# Mutating a minibinder against a bacterial response regulator

A loop phenylalanine, just after a lysine and a proline, is the landmark of this site on a bacterial response regulator. Beside it lies a helical face that mixes methionines and other nonpolar residues with acidic ones.

Target sequence: MITPLRILIVEDEPLIAMMLEDFIEALGHKRAGTADSVATALPLVERGSFDAVILDVNLRGGELCWPVADRLVEDGKPYLLASGGQAEALPGAHATAPVLAKPFTMDGVRVALDRLAG

Starting minibinder (66 residues): DKAAFKYYYRILESLKDYAYQRGKFKLYRRAKRFLKYLKKTDNPYDPDLLAVVKNYIEFFIKKANQ

The two are predicted to dock like this:
């Protein structure tokens, strides 16, 4: 039995974002919103109308997610990190965040969200 | 590569039509939207992106057959 979560997705690739939206819905969760950059994500994080975030580490143009991740820590909001490169170094502030490895499977998303919910 | 992209694109179009024939209209609309994004992507031959497309196809097949 799962507790439905309102999930904010921060992902710059529309194909990946769309797949994640469908995966979380099939798993019984709800999309709280989708942002494709730090600039568009920060206002959504500030609004706080979500329970958890799926946060892509690498965004368009080499932009990294850390300003968003830092704000989530400041606000006490749960998040998981989506990573395509296993060699990526996680800053110490984010070292314990669950990691969802690309390419995503629905089972991988389910496990990562379960770890986040507790 | 270009051959894999064309193959996945053709499969998705067939699955979209199948979803419509099965009355799975939400799934049909999601497939149409995914195909629209796939046409617009800057690097459709990126192997990492093609892996995402493959995983979404597998998801779509399961949903269409439910």

All structures and binding outcomes here were computed, and none was measured. Each mutant was made from the reference, meaning the best design up to that point, and compared with it.

The starting binder met the target with its second and third helices. From helix 2, Phe34, Tyr37 and Leu38 gathered around target Leu15, while Lys26 and Arg30 paired with the target's acidic side chains. From helix 3, Val52 and Tyr56 covered target Met19, Asn55 hydrogen-bonded to the backbone of target Phe104, and Phe59 lay against target Asp22, Phe23, Ala26 and Met106.

## Mutant 1

Applied to the reference, Phe34→Tyr + Asn55→Arg + Tyr56→Phe strongly disfavored predicted binding. The binder could not be placed reliably, so its new contacts were unknown. The mutations added a hydroxyl where Phe34 had met target Leu15 and Met18, replaced the amide that bonded to target Phe104, and removed the hydroxyl available to target Asp22. Any of these could have hurt.

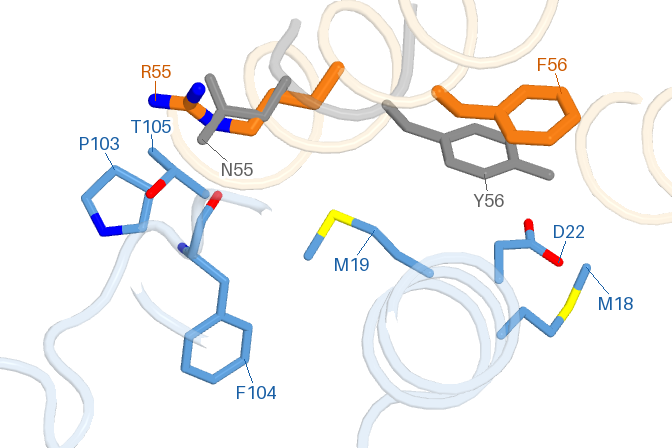
Asn55→Arg and Tyr56→Phe near target Met19, Asp22 and Phe104, with old side chains gray, new ones orange and target residues blue. Only one of the repeated predictions is pictured each time, with dashes for its possible hydrogen bonds; the text counts only contacts that most of the models share.

## Mutant 2

Against the reference, Leu49→Trp + Ala51→Ile roughly tied on predicted affinity and was not kept. Trp49 added target Ile16 to the leucine's contacts with Glu13 and Leu15, and Ile51 touched target Pro103 as alanine had. Binder Tyr56 gained contacts while Phe34, Leu38 and Val52 lost some, so the extra bulk seemed only to redistribute the packing.

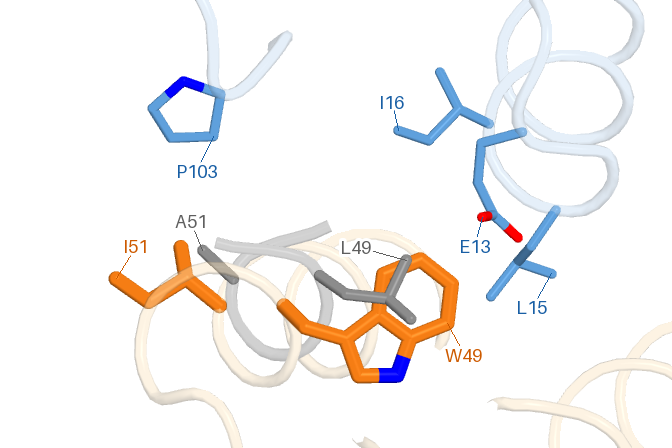
Leu49→Trp and Ala51→Ile with target Glu13, Leu15, Ile16 and Pro103.

## Mutant 3

In the prediction, Val52→Gln + Tyr56→Thr engaged the target far less strongly than the reference did, and no dependable complex emerged. Both original side chains had covered target Met19. Threonine was probably too short to replace the tyrosine's ring and its hydrogen bond to target Asp22, though the two mutations were not separated.

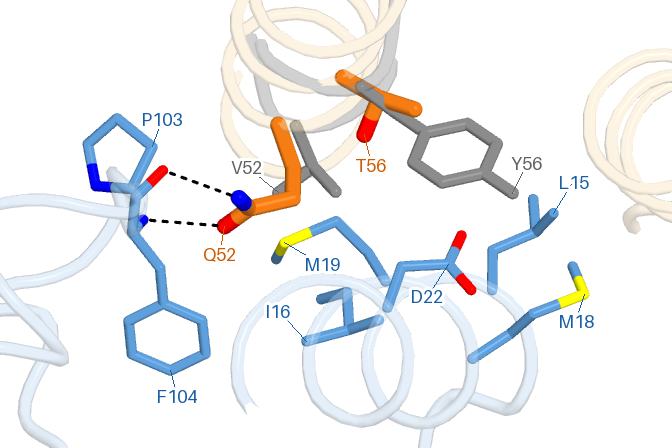
Val52→Gln and Tyr56→Thr with target Ile16, Met19, Asp22 and Phe104.

## Mutant 4

Tyr37→Ala + Thr41→Asn brought no clear gain or loss in computed binding, so the reference stood. Ala37 kept target Leu15 but gave up Pro14 and Met18. In the binder's loop, where Thr41 had only grazed target Leu15, Asn41 rested against it and hydrogen-bonded to target Glu13. That bond may have offset the missing ring.

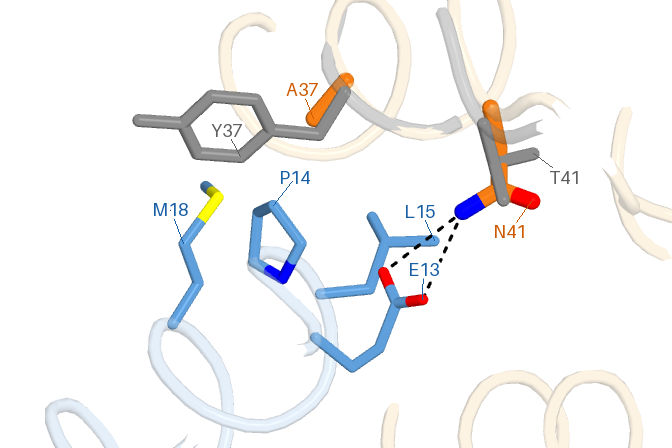
Tyr37→Ala and Thr41→Asn with target Glu13, Pro14, Leu15 and Met18.

## Mutant 5

Arg30→Lys + Tyr37→Lys was expected to lose affinity. Arg30 had formed salt bridges with target Glu21 and Asp22, lain against Met18 and hydrogen-bonded to its backbone. Lys30 paired with Asp22 and Glu25 instead and left Met18. Lys37 reached the same target residues as the tyrosine, but a flexible chain may have covered them less well than a ring.

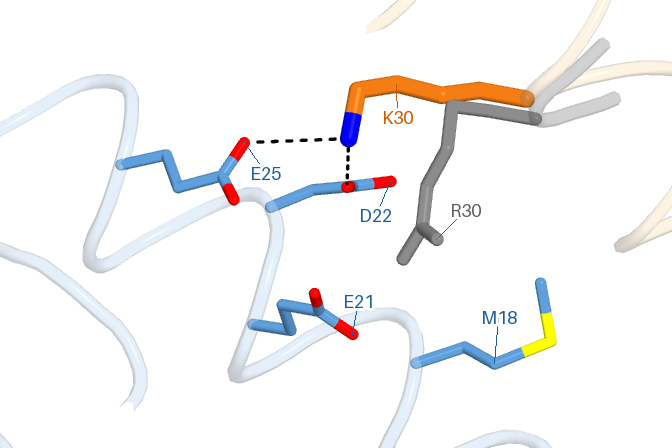
Arg30→Lys with target Met18, Glu21, Asp22 and Glu25.

## Mutant 6

By the model's reckoning, Phe34→Arg + Leu38→Phe + Phe60→Ala was a far weaker binder than the reference, and its position on the target was uncertain. Arg34 introduced a charge where a ring had met target Leu15 and Met18, and Phe38 enlarged another partner of Leu15. Binder Phe60 had made no consistent target contact, but might have supported the fold.

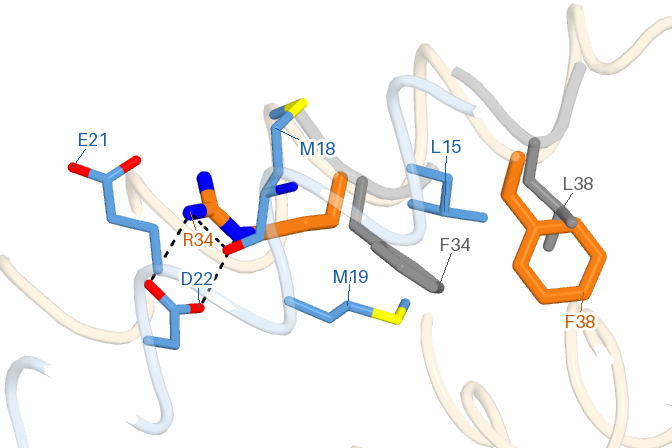
Phe34→Arg and Leu38→Phe with target Leu15, Met18, Met19 and Asp22.

## Mutant 7

Applied to the reference, Asp48→Leu + Val52→Asn favored predicted binding, and this mutant became the new reference. Asp48 had no lasting target contact, whereas Leu48 lay against target Lys102 and Pro103. Asn52 kept the valine's contacts with target Ile16 and Met19, added Pro103, and hydrogen-bonded to the Phe104 backbone.

Together they appeared to anchor helix 3 to the target's loop, where the proline ring suits a nonpolar partner and the backbone suits an amide. Binder Arg30 lost its hydrogen bond to target Met18.

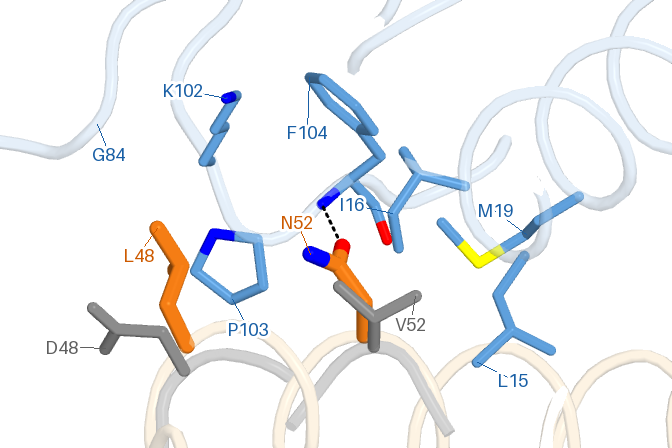
Val52→Asn and Asp48→Leu with target Ile16, Met19, Lys102, Pro103 and Phe104.

## Mutant 8

Against the new reference, Phe34→Arg + Leu35→Ile + Tyr37→Ala lost on predicted affinity. Arg34 still touched target Leu15 and Met18, and it added a hydrogen bond to the Met18 backbone and salt bridges to Glu21 and Asp22. However, binder Arg30 let go of target Glu21 and Met18, and Ala37 missed target Pro14. Binder position 35 had no regular target contact either way. The new polar contacts apparently did not repay the loss of the aromatic rings.

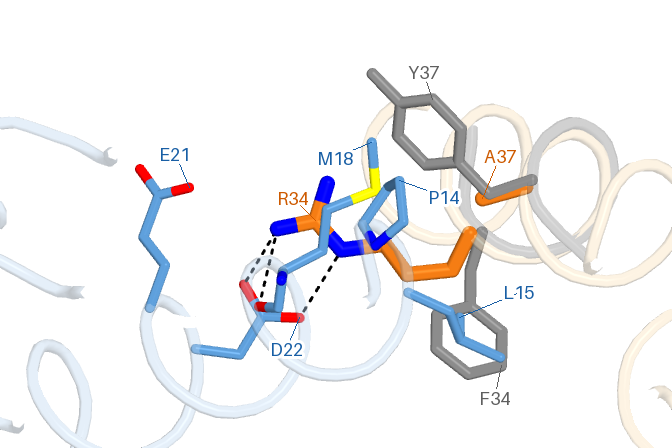
Phe34→Arg and Tyr37→Ala with target Pro14, Leu15, Met18, Glu21 and Asp22.

## Mutant 9

Arg30→Lys + Tyr37→Ala + Thr41→Asn was modelled as engaging the target less strongly than the reference did. Lys30 again traded target Met18 and Glu21 for Glu25, Ala37 lost target Pro14, and Asn41 bonded to target Glu13. The last two mutations had been neutral in mutant 4, which cast suspicion on Lys30, although the reference had since changed.

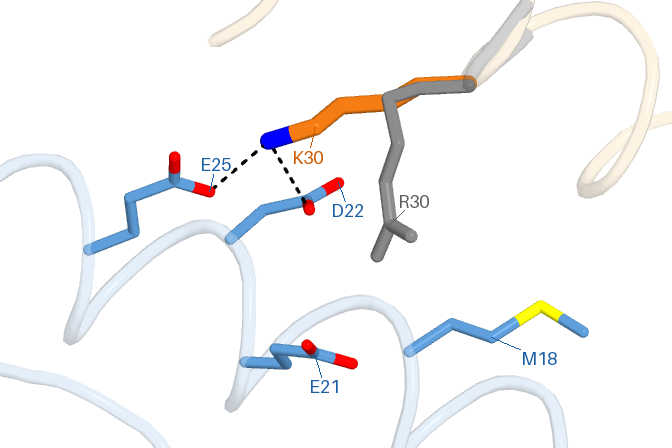
Arg30→Lys with target Met18, Glu21, Asp22 and Glu25.

## Mutant 10

Arg30→Lys + Phe34→Arg was dropped, with much worse computed binding. Arg34 stayed against target Leu15 and Met18 and bonded to the Met18 backbone, but shared target Asp22 with Lys30, and neither paired with Glu21. Binder Leu49 also left target Leu15, and Asn52 left target Met19. Replacing the ring with a charge may have loosened the surrounding nonpolar packing.

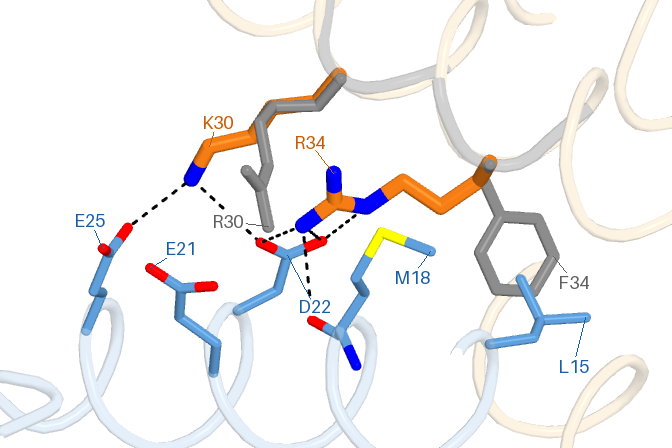
Phe34→Arg and Arg30→Lys with target Leu15, Met18, Asp22 and Glu25.

## Mutant 11

Phe34→Met + Thr41→Met + Asn52→Ile was predicted to lose much of its affinity. Met34 kept the ring's partners, target Leu15 and Met18, and Met41 remained as peripheral as the threonine. Ile52 added target Lys102, but its side chain could not hydrogen-bond to the Phe104 backbone. That was one plausible cost. Another was that binder Arg30 parted from target Glu21, and Leu49 from target Leu15.

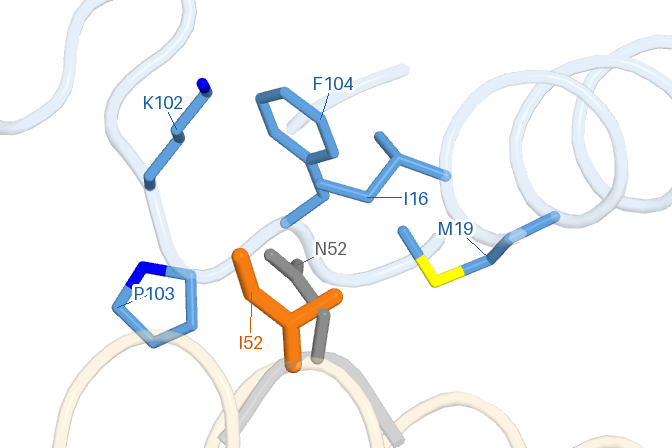
Asn52→Ile with target Ile16, Met19, Lys102, Pro103 and Phe104.

## Mutant 12

By the model's reckoning, Phe34→Arg + Leu38→Phe bound far more weakly than the reference. Arg34 formed a salt bridge with target Asp22 and lost Leu15, as did binder Leu49, while Arg30 shifted from target Met18 and Glu21 to Glu25. Phe38 simply retained the leucine's contact with Leu15. Arginine, present in several failed mutants by now, was the likelier cause.

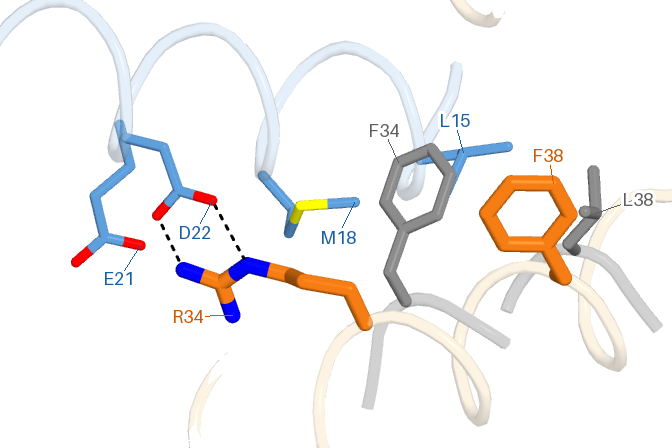
Phe34→Arg and Leu38→Phe with target Leu15, Met18, Glu21 and Asp22.

## Mutant 13

Applied to the reference, Arg30→Lys + Leu38→Phe + Asn52→Gln improved predicted binding, and all three mutations were carried forward. Gln52, one methylene longer than asparagine, gave up target Ile16 but kept the Phe104 backbone bond and now also nestled against that residue. Phe38 stayed on target Leu15, binder Phe34 gained target Met19, and Lys30 paired with target Asp22 and Glu25.

Each mutation had earlier appeared in a losing mutant. Their value may have depended on keeping binder Phe34, Tyr37 and Tyr56 together, and none could be credited alone.

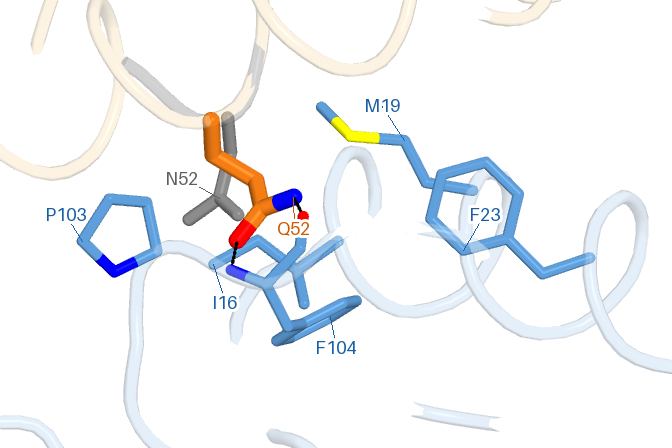
Asn52→Gln with target Ile16, Met19, Pro103 and Phe104.

## Mutant 14

Against this reference, Tyr37→Ala + Gln52→Asn lost on computed affinity. Ala37 exchanged target Pro14 for Leu15 while still touching Met18. Asn52 regained target Ile16 and kept the backbone bond, but no longer lay snugly against Phe104. Shortening both side chains probably thinned the interface, although their shares in the loss were unresolved.

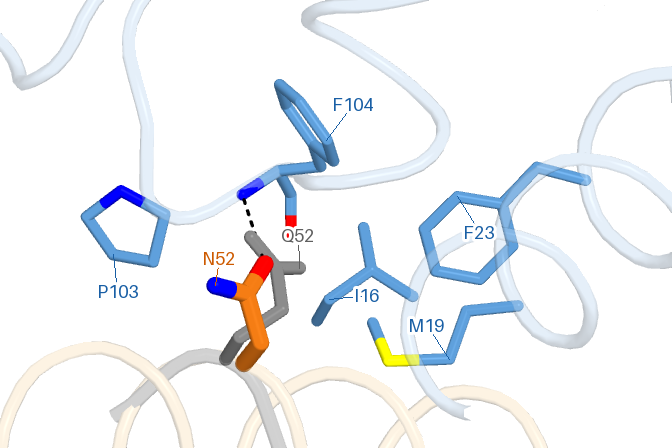
Gln52→Asn with target Ile16, Met19, Pro103 and Phe104.

## Mutant 15

In the prediction, Phe34→Arg + Gln52→Asn + Val53→Leu engaged the target less strongly than the reference did. Arg34 traded target Met19 for a salt bridge to Asp22, and Asn52 again gave up packing against target Phe104. Val53 had just brushed target Met19, whereas Leu53 reached Leu15. Those additions seemed insufficient, particularly as binder Lys26, Arg33 and Leu49 also lost contacts.

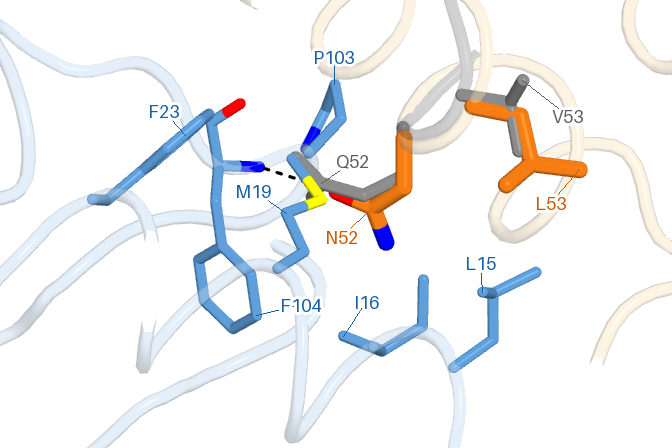
Gln52→Asn and Val53→Leu with target Leu15, Ile16, Met19 and Phe104.

## Mutant 16

Leu48→Phe + Leu49→Gln + Lys63→Pro was discarded, with far poorer predicted binding. Phe48 only skimmed target Pro103 and lost Lys102, while the polar Gln49 kept target Leu15 but lost Glu13 and Ile16. Pro63 gave up a marginal contact with target Ala26 and may have distorted the end of helix 3. Binder Lys26 also lost its salt bridge to target Glu25, and Lys30 separated from target Asp22.

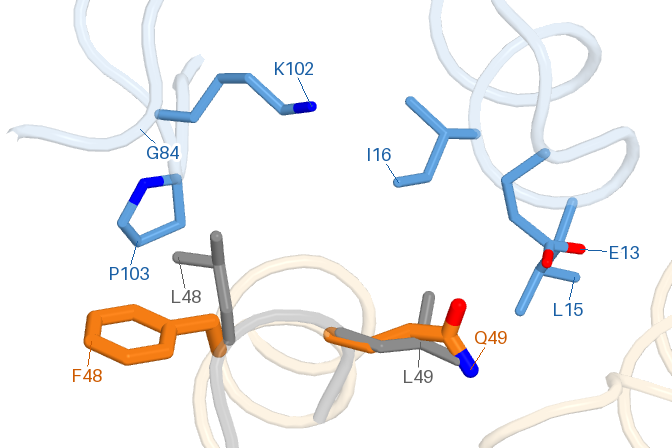
Leu49→Gln and Leu48→Phe with target Glu13, Leu15, Ile16, Lys102 and Pro103.

## The final design and what the target favored

Mutant 13 was the best design overall, with a confidently modelled interface and far better predicted binding than the start. It differed from the starting binder by Arg30→Lys + Leu38→Phe + Asp48→Leu + Val52→Gln.

Final sequence: DKAAFKYYYRILESLKDYAYQRGKFKLYRKAKRFLKYFKKTDNPYDPLLLAQVKNYIEFFIKKANQ

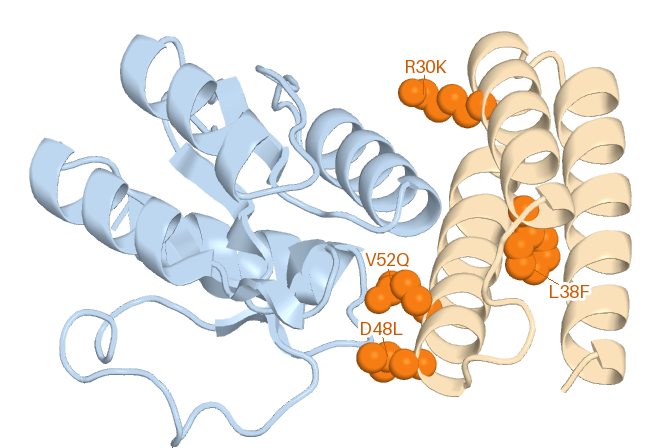
The final complex, with the target pale blue, the binder pale orange and side chains that differ from the start as orange spheres.

Because mutations always came in groups, preferences at single positions were inferences. The predictions favored nonpolar cover for target Pro14, Leu15, Ile16, Met18 and Met19, supplied by binder Phe34, Tyr37, Leu or Phe at 38, and Leu49. Binder Tyr56 and Phe59 extended that cover to target Phe23, with the tyrosine also bonding to Asp22. Positive side chains at binder positions 26, 30 and 33 matched target Glu21, Asp22 and Glu25.

At the target's loop, the predictions favored leucine at binder position 48 against Lys102 and Pro103, and amides at 52 and 55 for the Phe104 backbone, with Gln52 in the best combination.

Every mutant that replaced binder Phe34 or Tyr56 was predicted to bind worse, even when Arg34 made new salt bridges. Removing Tyr37 at best broke even, and extra bulk at 49 and 51 brought no gain. The predictions also gave reason to avoid combinations that removed the amide at 52, made position 49 polar or put a proline in helix 3.